The target was a plasmid-related protein from Halomonas: MKDTKLSLEESLLNKYGPLLTMPQLADLLHRSPDGLRIALQSRQPYTEEINKAKLKIGRRVYFRASQIAELLNSDRLCGDRG

The starting binder was a nanobody, numbered sequentially along its chain: QVKLQQSGGGLVQPGGSLRLSCAASESLSSFLAMGWYRQAPGNQRELVATIYIDGDTYYADSVKGRFTISRDNAKNTVYLQMNNLEPGDTAVYYCNLGRASYYGGLENYWGQGTQVTVSS

Modelled complex:
Amino acid sequence: MKDTKLSLEESLLNKYGPLLTMPQLADLLHRSPDGLRIALQSRQPYTEEINKAKLKIGRRVYFRASQIAELLNSDRLCGDRG
Amino acid sequence: QVKLQQSGGGLVQPGGSLRLSCAASESLSSFLAMGWYRQAPGNQRELVATIYIDGDTYYADSVKGRFTISRDNAKNTVYLQMNNLEPGDTAVYYCNLGRASYYGGLENYWGQGTQVTVSS
């Protein structure tokens, strides 16, 4: 096992830093920013998990990249396992 | 213009401890995330630890249980306590503070870097 091989969490955090903007999260999830914004208004299990990672400053929204990475590893955000 | 001043690095024997400091020229409450990265020669820079404005933390697997990130809001300073240091922890360590920009992006500020060397 190579010491320089990064986990999904480490790769995401190194690429984007500790915070994601809405467009960055949308790109990561293969969605448009408007499509993601609309989906996050729904009461679906995966959108509720994404909303828990949200940091809102006035009208601006950011997401904790560490929590998004954890959700990706658990398959709660994408259909990698179904 | 945010300025970050790092201190606390140096040479230490395996098993030793160091505490890194990163003093910001502005209140830490203006930042959403505060963290530490490191880069060894020939390697990609990697995130070591992050503390978010709400207190939530993240640690890379390689440092869990050995490193602790913390902050002192009165001193506008972020700390990285590094215990039980190993030769593999040898790197230049950089602090990073991020905050929201007016245009919906992120502003990232980096410290100057401090060398940590773990050698017997």

Every structure and every effect on binding described here was computed rather than measured.

The first mutant combined Tyr52Gly in the binder's CDR2 with Gly105Arg in CDR3. Tyr52 had rested against the target's Pro18, Leu19 and Arg64, hydrogen-bonding to Ser66 and the Pro18 backbone, while Gly105 made a backbone hydrogen bond to target Tyr62. One would expect this mutant to bind more weakly than the start, which remained the incumbent. It could not be placed reliably on the target. Losing the tyrosine's contacts or crowding the loop with arginine might each have contributed.

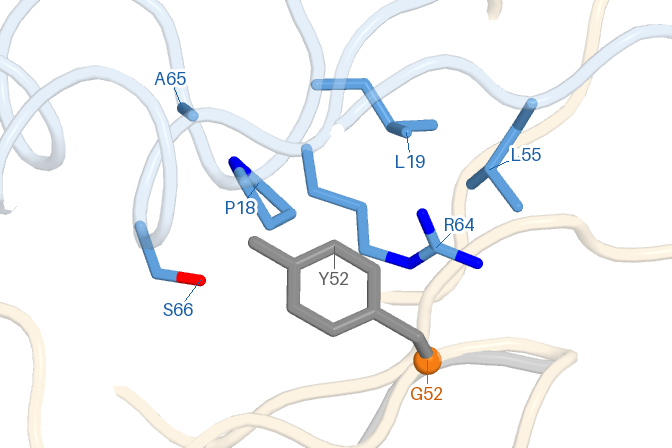
Tyr52Gly overlaid on the incumbent's pose, with the old side chain gray, the new residue orange, and target residues including Pro18, Leu19 and Arg64 blue. Here and below, any dashes link polar atoms that lie close in one sampled model; the text goes by what most predictions agree on, which may be fewer bonds.

Tyr52Lys replaced the same tyrosine, alongside Ser101Tyr in CDR3, where the serine had a backbone hydrogen bond to target Arg60. The pair reduced predicted binding and was dropped. No dependable pose emerged, although a lysine beside target Arg64 could plausibly have been repelled.

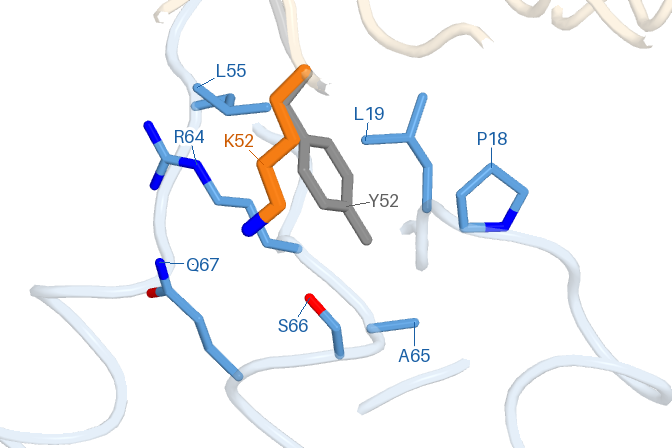
Tyr52Lys overlaid on the incumbent's pose, near target Pro18, Arg64 and Ser66.

Next came Tyr58Val in CDR2 and Tyr102Asp in CDR3. Tyr58 had lain against target Leu13 and Ser66, whereas Tyr102 only grazed target Arg60. The computed consequence was stronger binding, and this mutant became the incumbent. Val58 kept the Ser66 contact and Asp102 formed a salt bridge with Arg60, although binder Tyr52 lost its hydrogen bond to Ser66. The new charge pair was a plausible benefit, but neither mutation was tested alone.

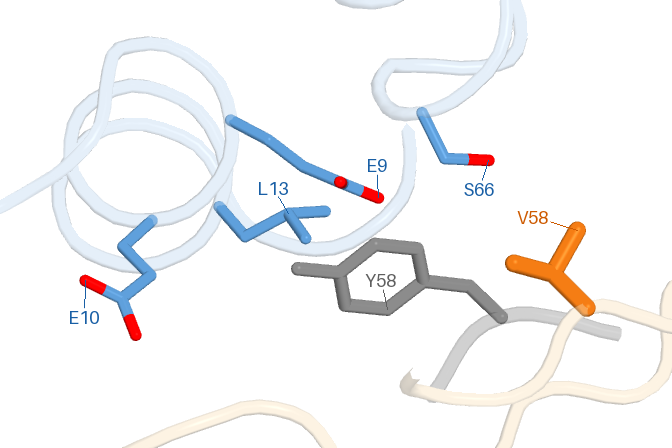
Tyr58Val beside target Glu9, Glu10, Leu13 and Ser66.

Tyr52Asp and Asp56Ile moved a negative charge within CDR2. In the incumbent, Tyr52 touched target Pro18, Leu19, Leu55 and Arg64, and Asp56 formed a salt bridge with Arg64. The model suggested that recognition was essentially unaffected, so the incumbent stayed. Asp52 took over the bridge and Ile56 leaned on Arg64, while binder Asp102 lost its bridge to target Arg60. Gains and losses may have cancelled.

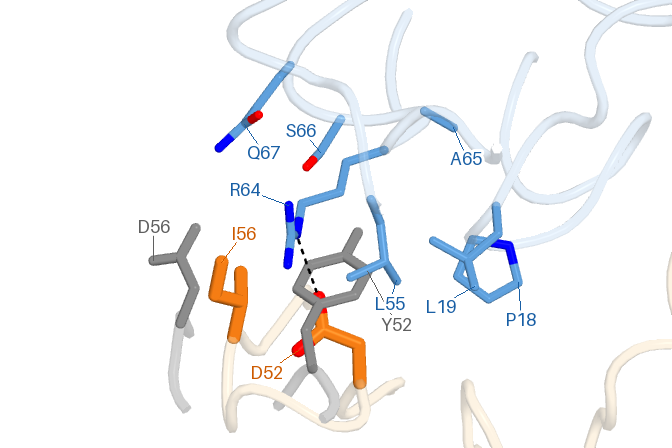
Tyr52Asp and Asp56Ile with target Pro18, Leu19, Arg64 and Gln67.

Leu32Met in CDR1 was paired with Ala100Glu in CDR3. Leu32 had nestled against target Leu19, Ile57 and Tyr62, and Ala100 also touched Tyr62. When the pair was modeled, the complex was greatly destabilized, and neither mutation was kept. The new contacts were uncertain. Glutamate may have been costly to bury beside this largely nonpolar patch, or flexible methionine may have fitted it less well than leucine.

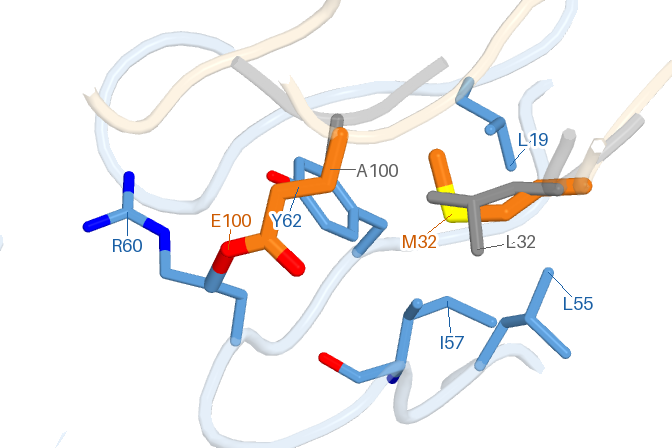
Leu32Met and Ala100Glu with target Leu19, Ile57, Arg60 and Tyr62.

Leu32Met was then combined with Tyr52Asn, changing two residues that both touched target Leu19. This mutant would be expected to bind far more weakly than the incumbent, and it was set aside. Again there was no trustworthy pose. Two large losses sharing Leu32Met cast suspicion on the methionine without isolating it.

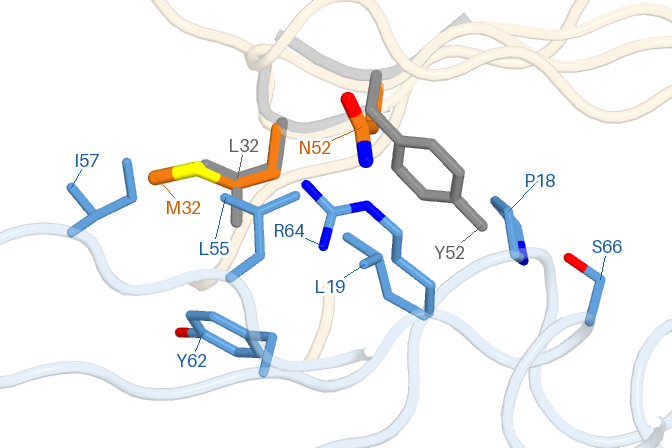
Leu32Met and Tyr52Asn overlaid on the incumbent's pose, near target Pro18, Leu19, Ile57 and Tyr62.

Tyr52Trp and Gly104Trp changed the residue over target Pro18 and Leu19 and a CDR3 glycine that brushed target Thr21 and Tyr62. In this binder, they sharply reduced predicted binding and were discarded. The model found no convincing arrangement, perhaps because one or both indole rings were too large for their surroundings.

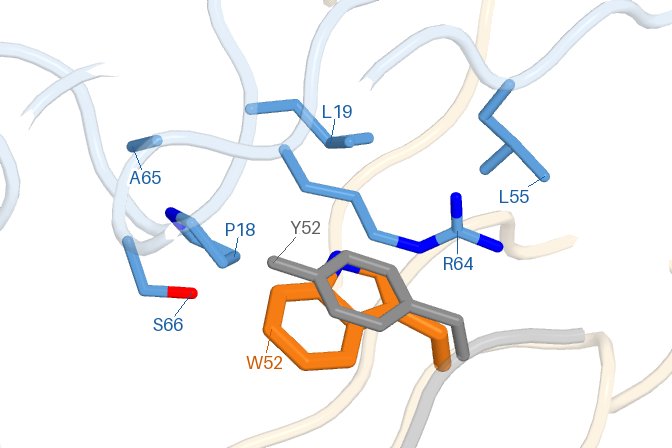
Tyr52Trp with target Pro18, Leu19, Leu55 and Arg64.

Gly98Ile and Ser101Gly both altered CDR3. Gly98 had no consistent contact with the target, and Ser101 now only skimmed target Arg60 and Tyr62. The predicted consequence was much stronger binding, and both mutations were carried forward. Ile98 reached target Pro18 and Leu19, Gly101 made a backbone hydrogen bond to Arg60, and binder Ala100 settled against that arginine, although Asp102 lost its salt bridge. Isoleucine probably buried more nonpolar surface, and glycine may have let the loop sit closer, but their shares could not be separated.

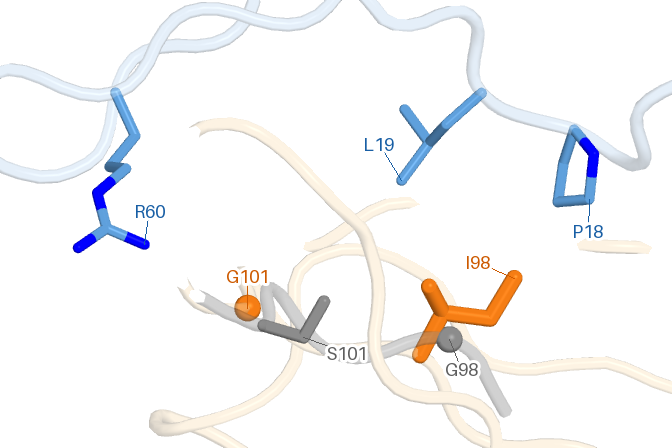
Gly98Ile and Ser101Gly with target Pro18, Leu19 and Arg60.

Ile98Arg and Asp102Arg replaced the isoleucine on target Pro18 and Leu19 and the aspartate lightly touching target Arg60. The model suggested that they severely hindered recognition, so the incumbent stood. Arg98 kept the Pro18 contact and hydrogen-bonded to the backbone of target Tyr16, but left Leu19, while Arg102 merely grazed Arg60. A charge on the nonpolar patch, or like charges near Arg60, could have outweighed the new bond.

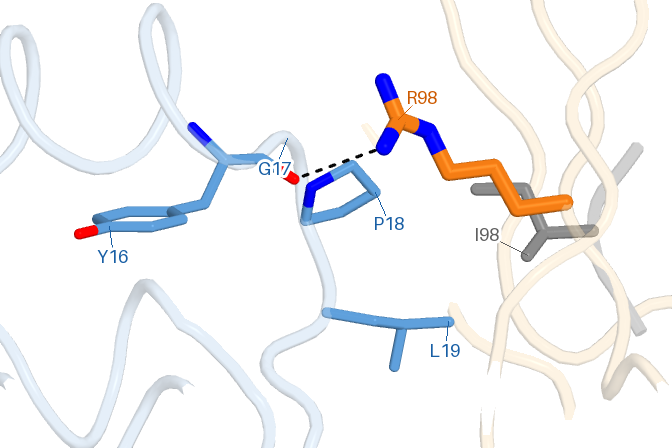
Ile98Arg with target Tyr16, Gly17, Pro18 and Leu19.

Ala33Lys changed a CDR1 residue lying on target Pro18 and Leu19, and Gly101Glu changed the glycine bonded to target Arg60. When these were modeled, the complex was strongly destabilized, and they were dropped. No reliable contacts could be read. A long, charged lysine may have been hard to fit into an alanine's space, though losing the glycine could also have mattered.

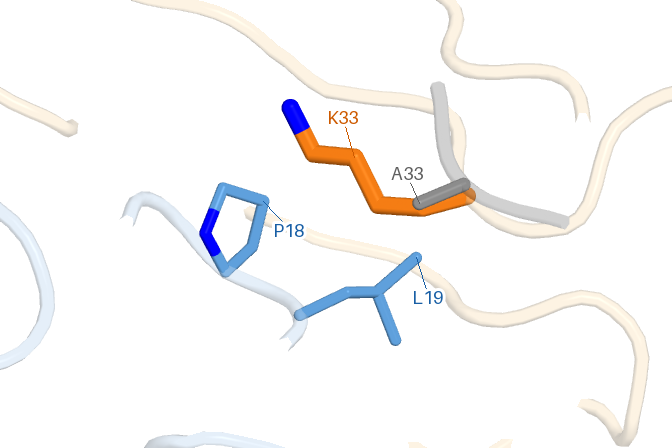
Ala33Lys beside target Pro18 and Leu19.

Tyr52Met came with Ala100Trp. The tyrosine had spanned target Pro18, Leu19, Leu55 and Arg64, and the alanine touched target Arg60 and Tyr62. One would expect this mutant to bind about as tightly as the incumbent, which was retained. Met52 touched only Pro18 and Leu19, without the hydrogen bond, while Trp100 kept the alanine's partners and added target Ile57. Extra surface at one position may have offset a loss at the other.

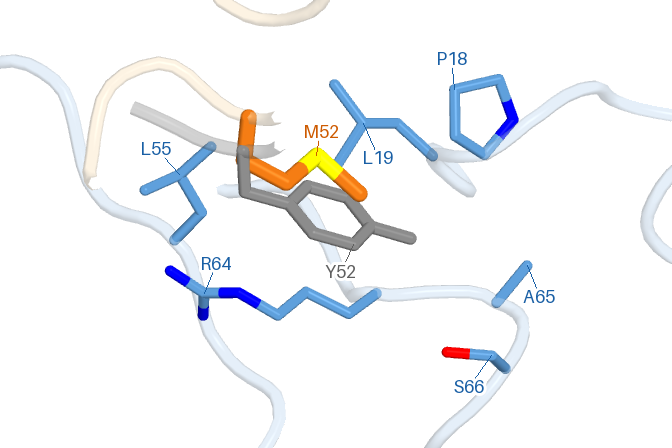
Tyr52Met with target Pro18, Leu19, Leu55 and Arg64.

Gly101Asp and Leu106Phe altered the glycine bonded to target Arg60 and a CDR3 leucine resting on target Leu19, Thr21 and Tyr62. Together they reduced predicted binding and were not kept. Phe106 had the same partners as leucine, but Asp101 lost the backbone hydrogen bond and made no salt bridge in return. Loop shape may have mattered more here than an opposite charge near Arg60.

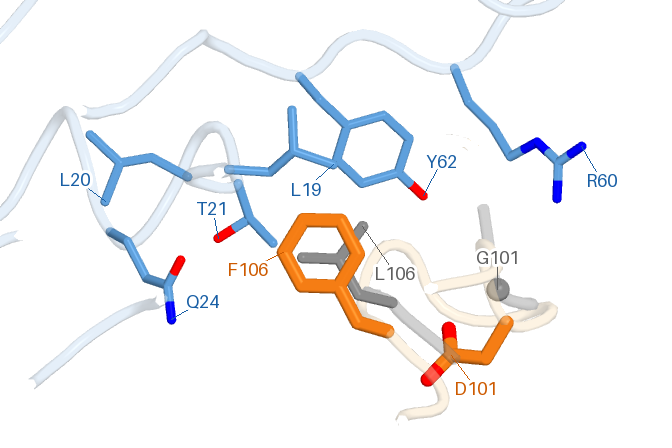
Gly101Asp and Leu106Phe with target Leu19, Thr21, Arg60 and Tyr62.

Thr50Leu and Tyr52Glu changed two CDR2 residues that shared target Pro18. The computed result was weaker binding, leaving the incumbent in place. Leu50 added target Leu13, but Glu52 exchanged the tyrosine's contacts for a hydrogen bond to target Ser66, and binder Asp54 lost its salt bridge to target Arg64. The glutamate did not pair with Arg64 either, so the added charge may have brought little in return.

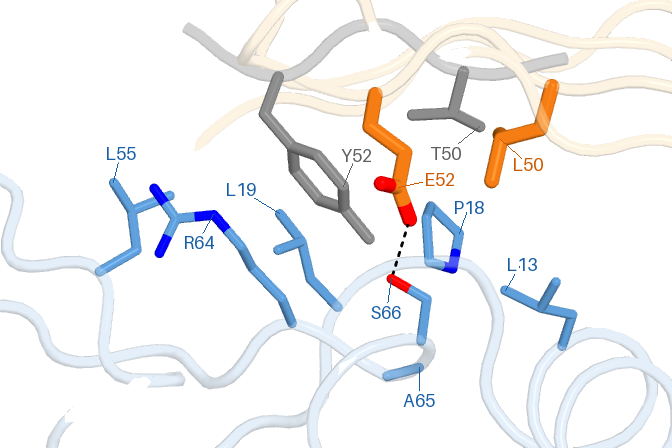
Thr50Leu and Tyr52Glu with target Leu13, Pro18, Arg64 and Ser66.

Gly104Tyr was tried with Leu106Phe. Gly104 had lightly touched target Thr21, Arg60 and Tyr62, next to where Leu106 lay. The model suggested much poorer recognition, and the pair was discarded. Tyr104 reached target Pro23 and Phe106 retained the leucine's partners, so the contacts did not explain the loss. Both mutants carrying Phe106 had fared worse, hinting that the smaller leucine fitted better.

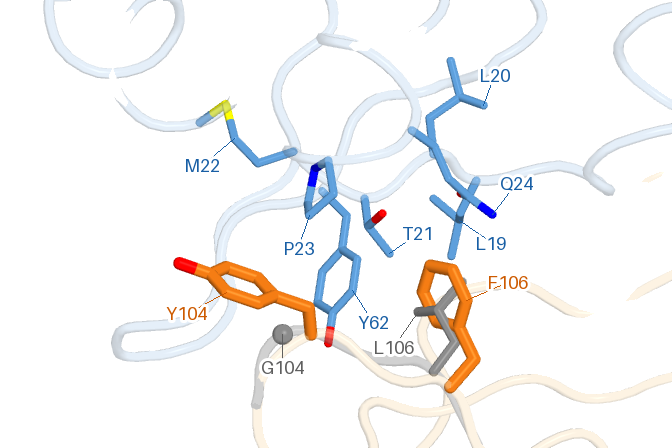
Gly104Tyr and Leu106Phe with target Leu19, Thr21, Pro23 and Tyr62.

Tyr52Gln and Gly105Tyr replaced residues hydrogen-bonded to target Pro18 and Tyr62, respectively. The modeled complex was destabilized, and the incumbent stayed. Tyr105 preserved the backbone bond, while Gln52 touched and hydrogen-bonded to target Arg64 but left Pro18 and Leu19. A neutral partner for the arginine may not have repaid the lost packing.

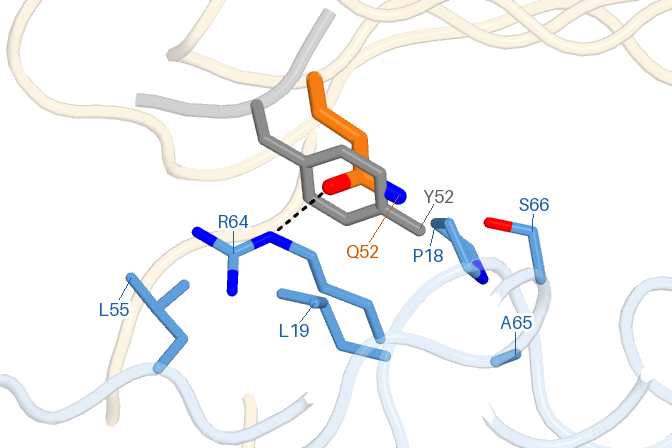
Tyr52Gln with target Pro18, Leu19 and Arg64.

Ala33Ile and Tyr52Phe both changed residues covering target Pro18 and Leu19. Far weaker binding would be expected of this mutant, which was dropped. Its position on the target was uncertain. Phenylalanine lacked the tyrosine's hydroxyl, but so had methionine in a tolerated mutant, making crowding at binder position 33 the likelier explanation.

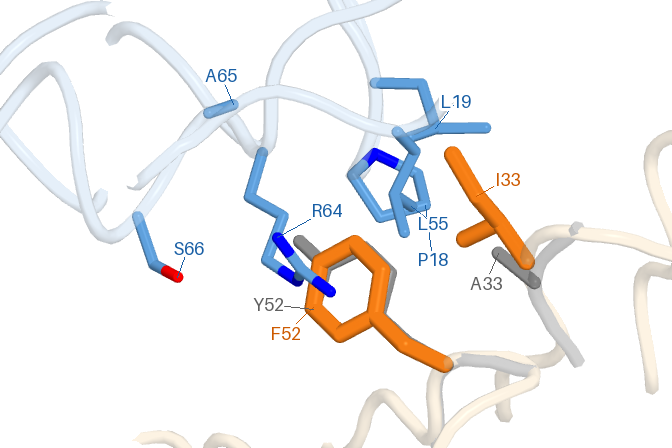
Ala33Ile and Tyr52Phe overlaid on the incumbent's pose, near target Pro18, Leu19 and Arg64.

Ile53Leu and Gly104Lys altered a CDR2 residue grazing target Leu55 and the glycine near target Thr21, Arg60 and Tyr62. They lowered predicted binding and were left behind. Leu53 brushed target Ile57, and Lys104 brushed Thr21 and Tyr62. Such faint contacts offered no clear explanation, although lysine may have been unwelcome near Arg60.

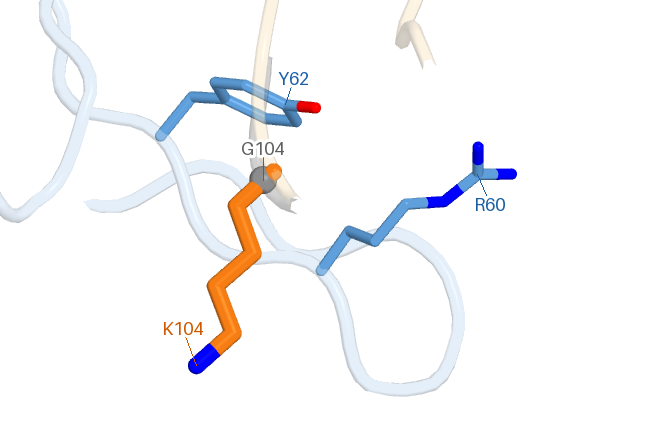
Gly104Lys beside target Arg60 and Tyr62.

Tyr52Pro and Gly104Asn changed the tyrosine over target Pro18 and Leu19 and the same lightly engaged glycine. The predicted consequence was weakened binding, so the incumbent held. Asn104 lay against target Arg60 and hydrogen-bonded to the backbone of target Val61, but Pro52 made no lasting contact, and binder Thr50 moved from target Pro18 to Leu13. The losses in CDR2 probably outweighed the gains in CDR3.

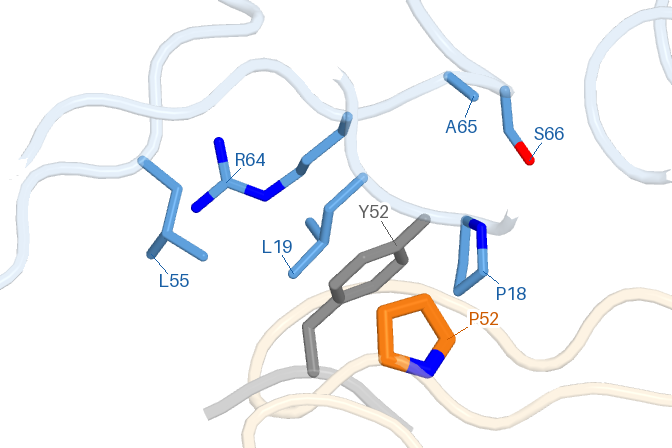
Tyr52Pro with target Pro18, Leu19, Leu55 and Arg64.

Tyr52Asp and Asp56Ile were tried again, now on the incumbent carrying Ile98 and Gly101. Tyr52 had contacted target Pro18, Leu19, Leu55 and Arg64, while Asp56 bridged to Arg64 and hydrogen-bonded to target Gln67. The model suggested enhanced recognition, and this mutant became the incumbent. Asp52 again formed a salt bridge with Arg64, with Ile56 lying against the arginine. Binder Leu47, Thr50 and Val58 gained contacts with target Glu10, Leu13 and Glu9, respectively. The same pair had earlier been neutral, so its value depended on the rest of the binder. Perhaps Ile98, by covering Pro18, had made the tyrosine easier to give up.

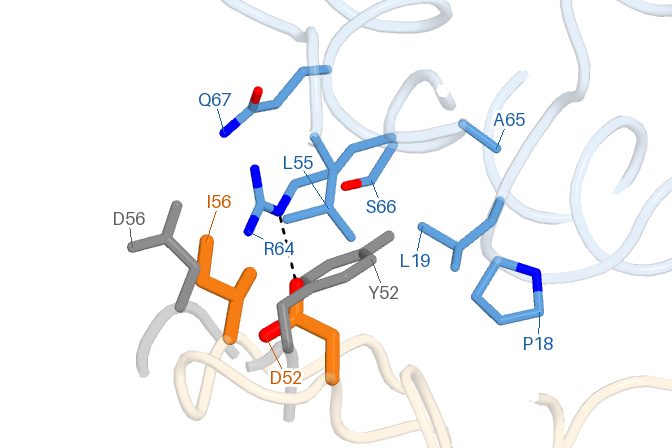
Tyr52Asp and Asp56Ile with target Pro18, Leu19, Arg64 and Gln67.

This was the best design overall, carrying Tyr52Asp, Asp56Ile, Tyr58Val, Gly98Ile, Ser101Gly and Tyr102Asp. It was predicted to bind far better than the start, with moderate confidence in its modeled interface.

Its sequence was: QVKLQQSGGGLVQPGGSLRLSCAASESLSSFLAMGWYRQAPGNQRELVATIDIDGITVYADSVKGRFTISRDNAKNTVYLQMNNLEPGDTAVYYCNLIRAGDYGGLENYWGQGTQVTVSS

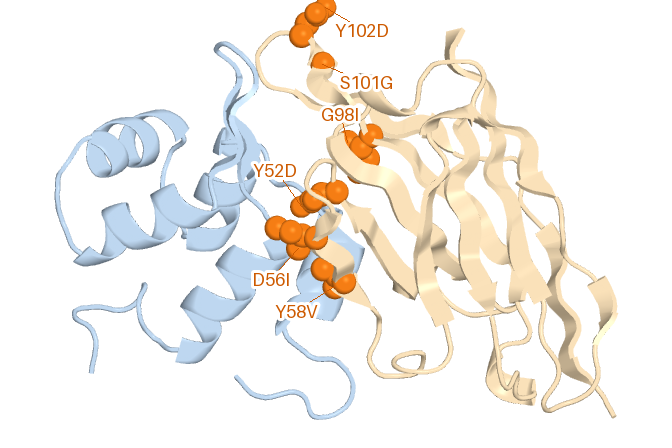
The whole final complex, with the target pale blue, the binder pale orange, and side chains that differ from the start as orange spheres.

The predictions favored a binder that covered the target's Pro18, Leu19, Ile57 and Tyr62 with closely fitting nonpolar side chains: leucine at 32 and 106, a small alanine at 33 and isoleucine at 98. Binder position 100 accepted alanine or, alongside Met52, tryptophan. Around target Arg64, they favored aspartates at 52 and 54 with isoleucine at 56, once Ile98 and Gly101 were present. Binder Leu47, Thr50 and Val58 covered the target helix around Leu13, while Gly101 and Gly105 supplied backbone hydrogen bonds to target Arg60 and Tyr62. Asp102 was retained, although its salt bridge did not persist.

The predictions disfavored mutants with bulk at binder position 33, methionine at 32, phenylalanine at 106, arginine at 98 and 102, acids at 100 or 101, or any tested replacement of Gly104 or Gly105. Because every mutation came with a partner, these preferences remained inferences about individual positions.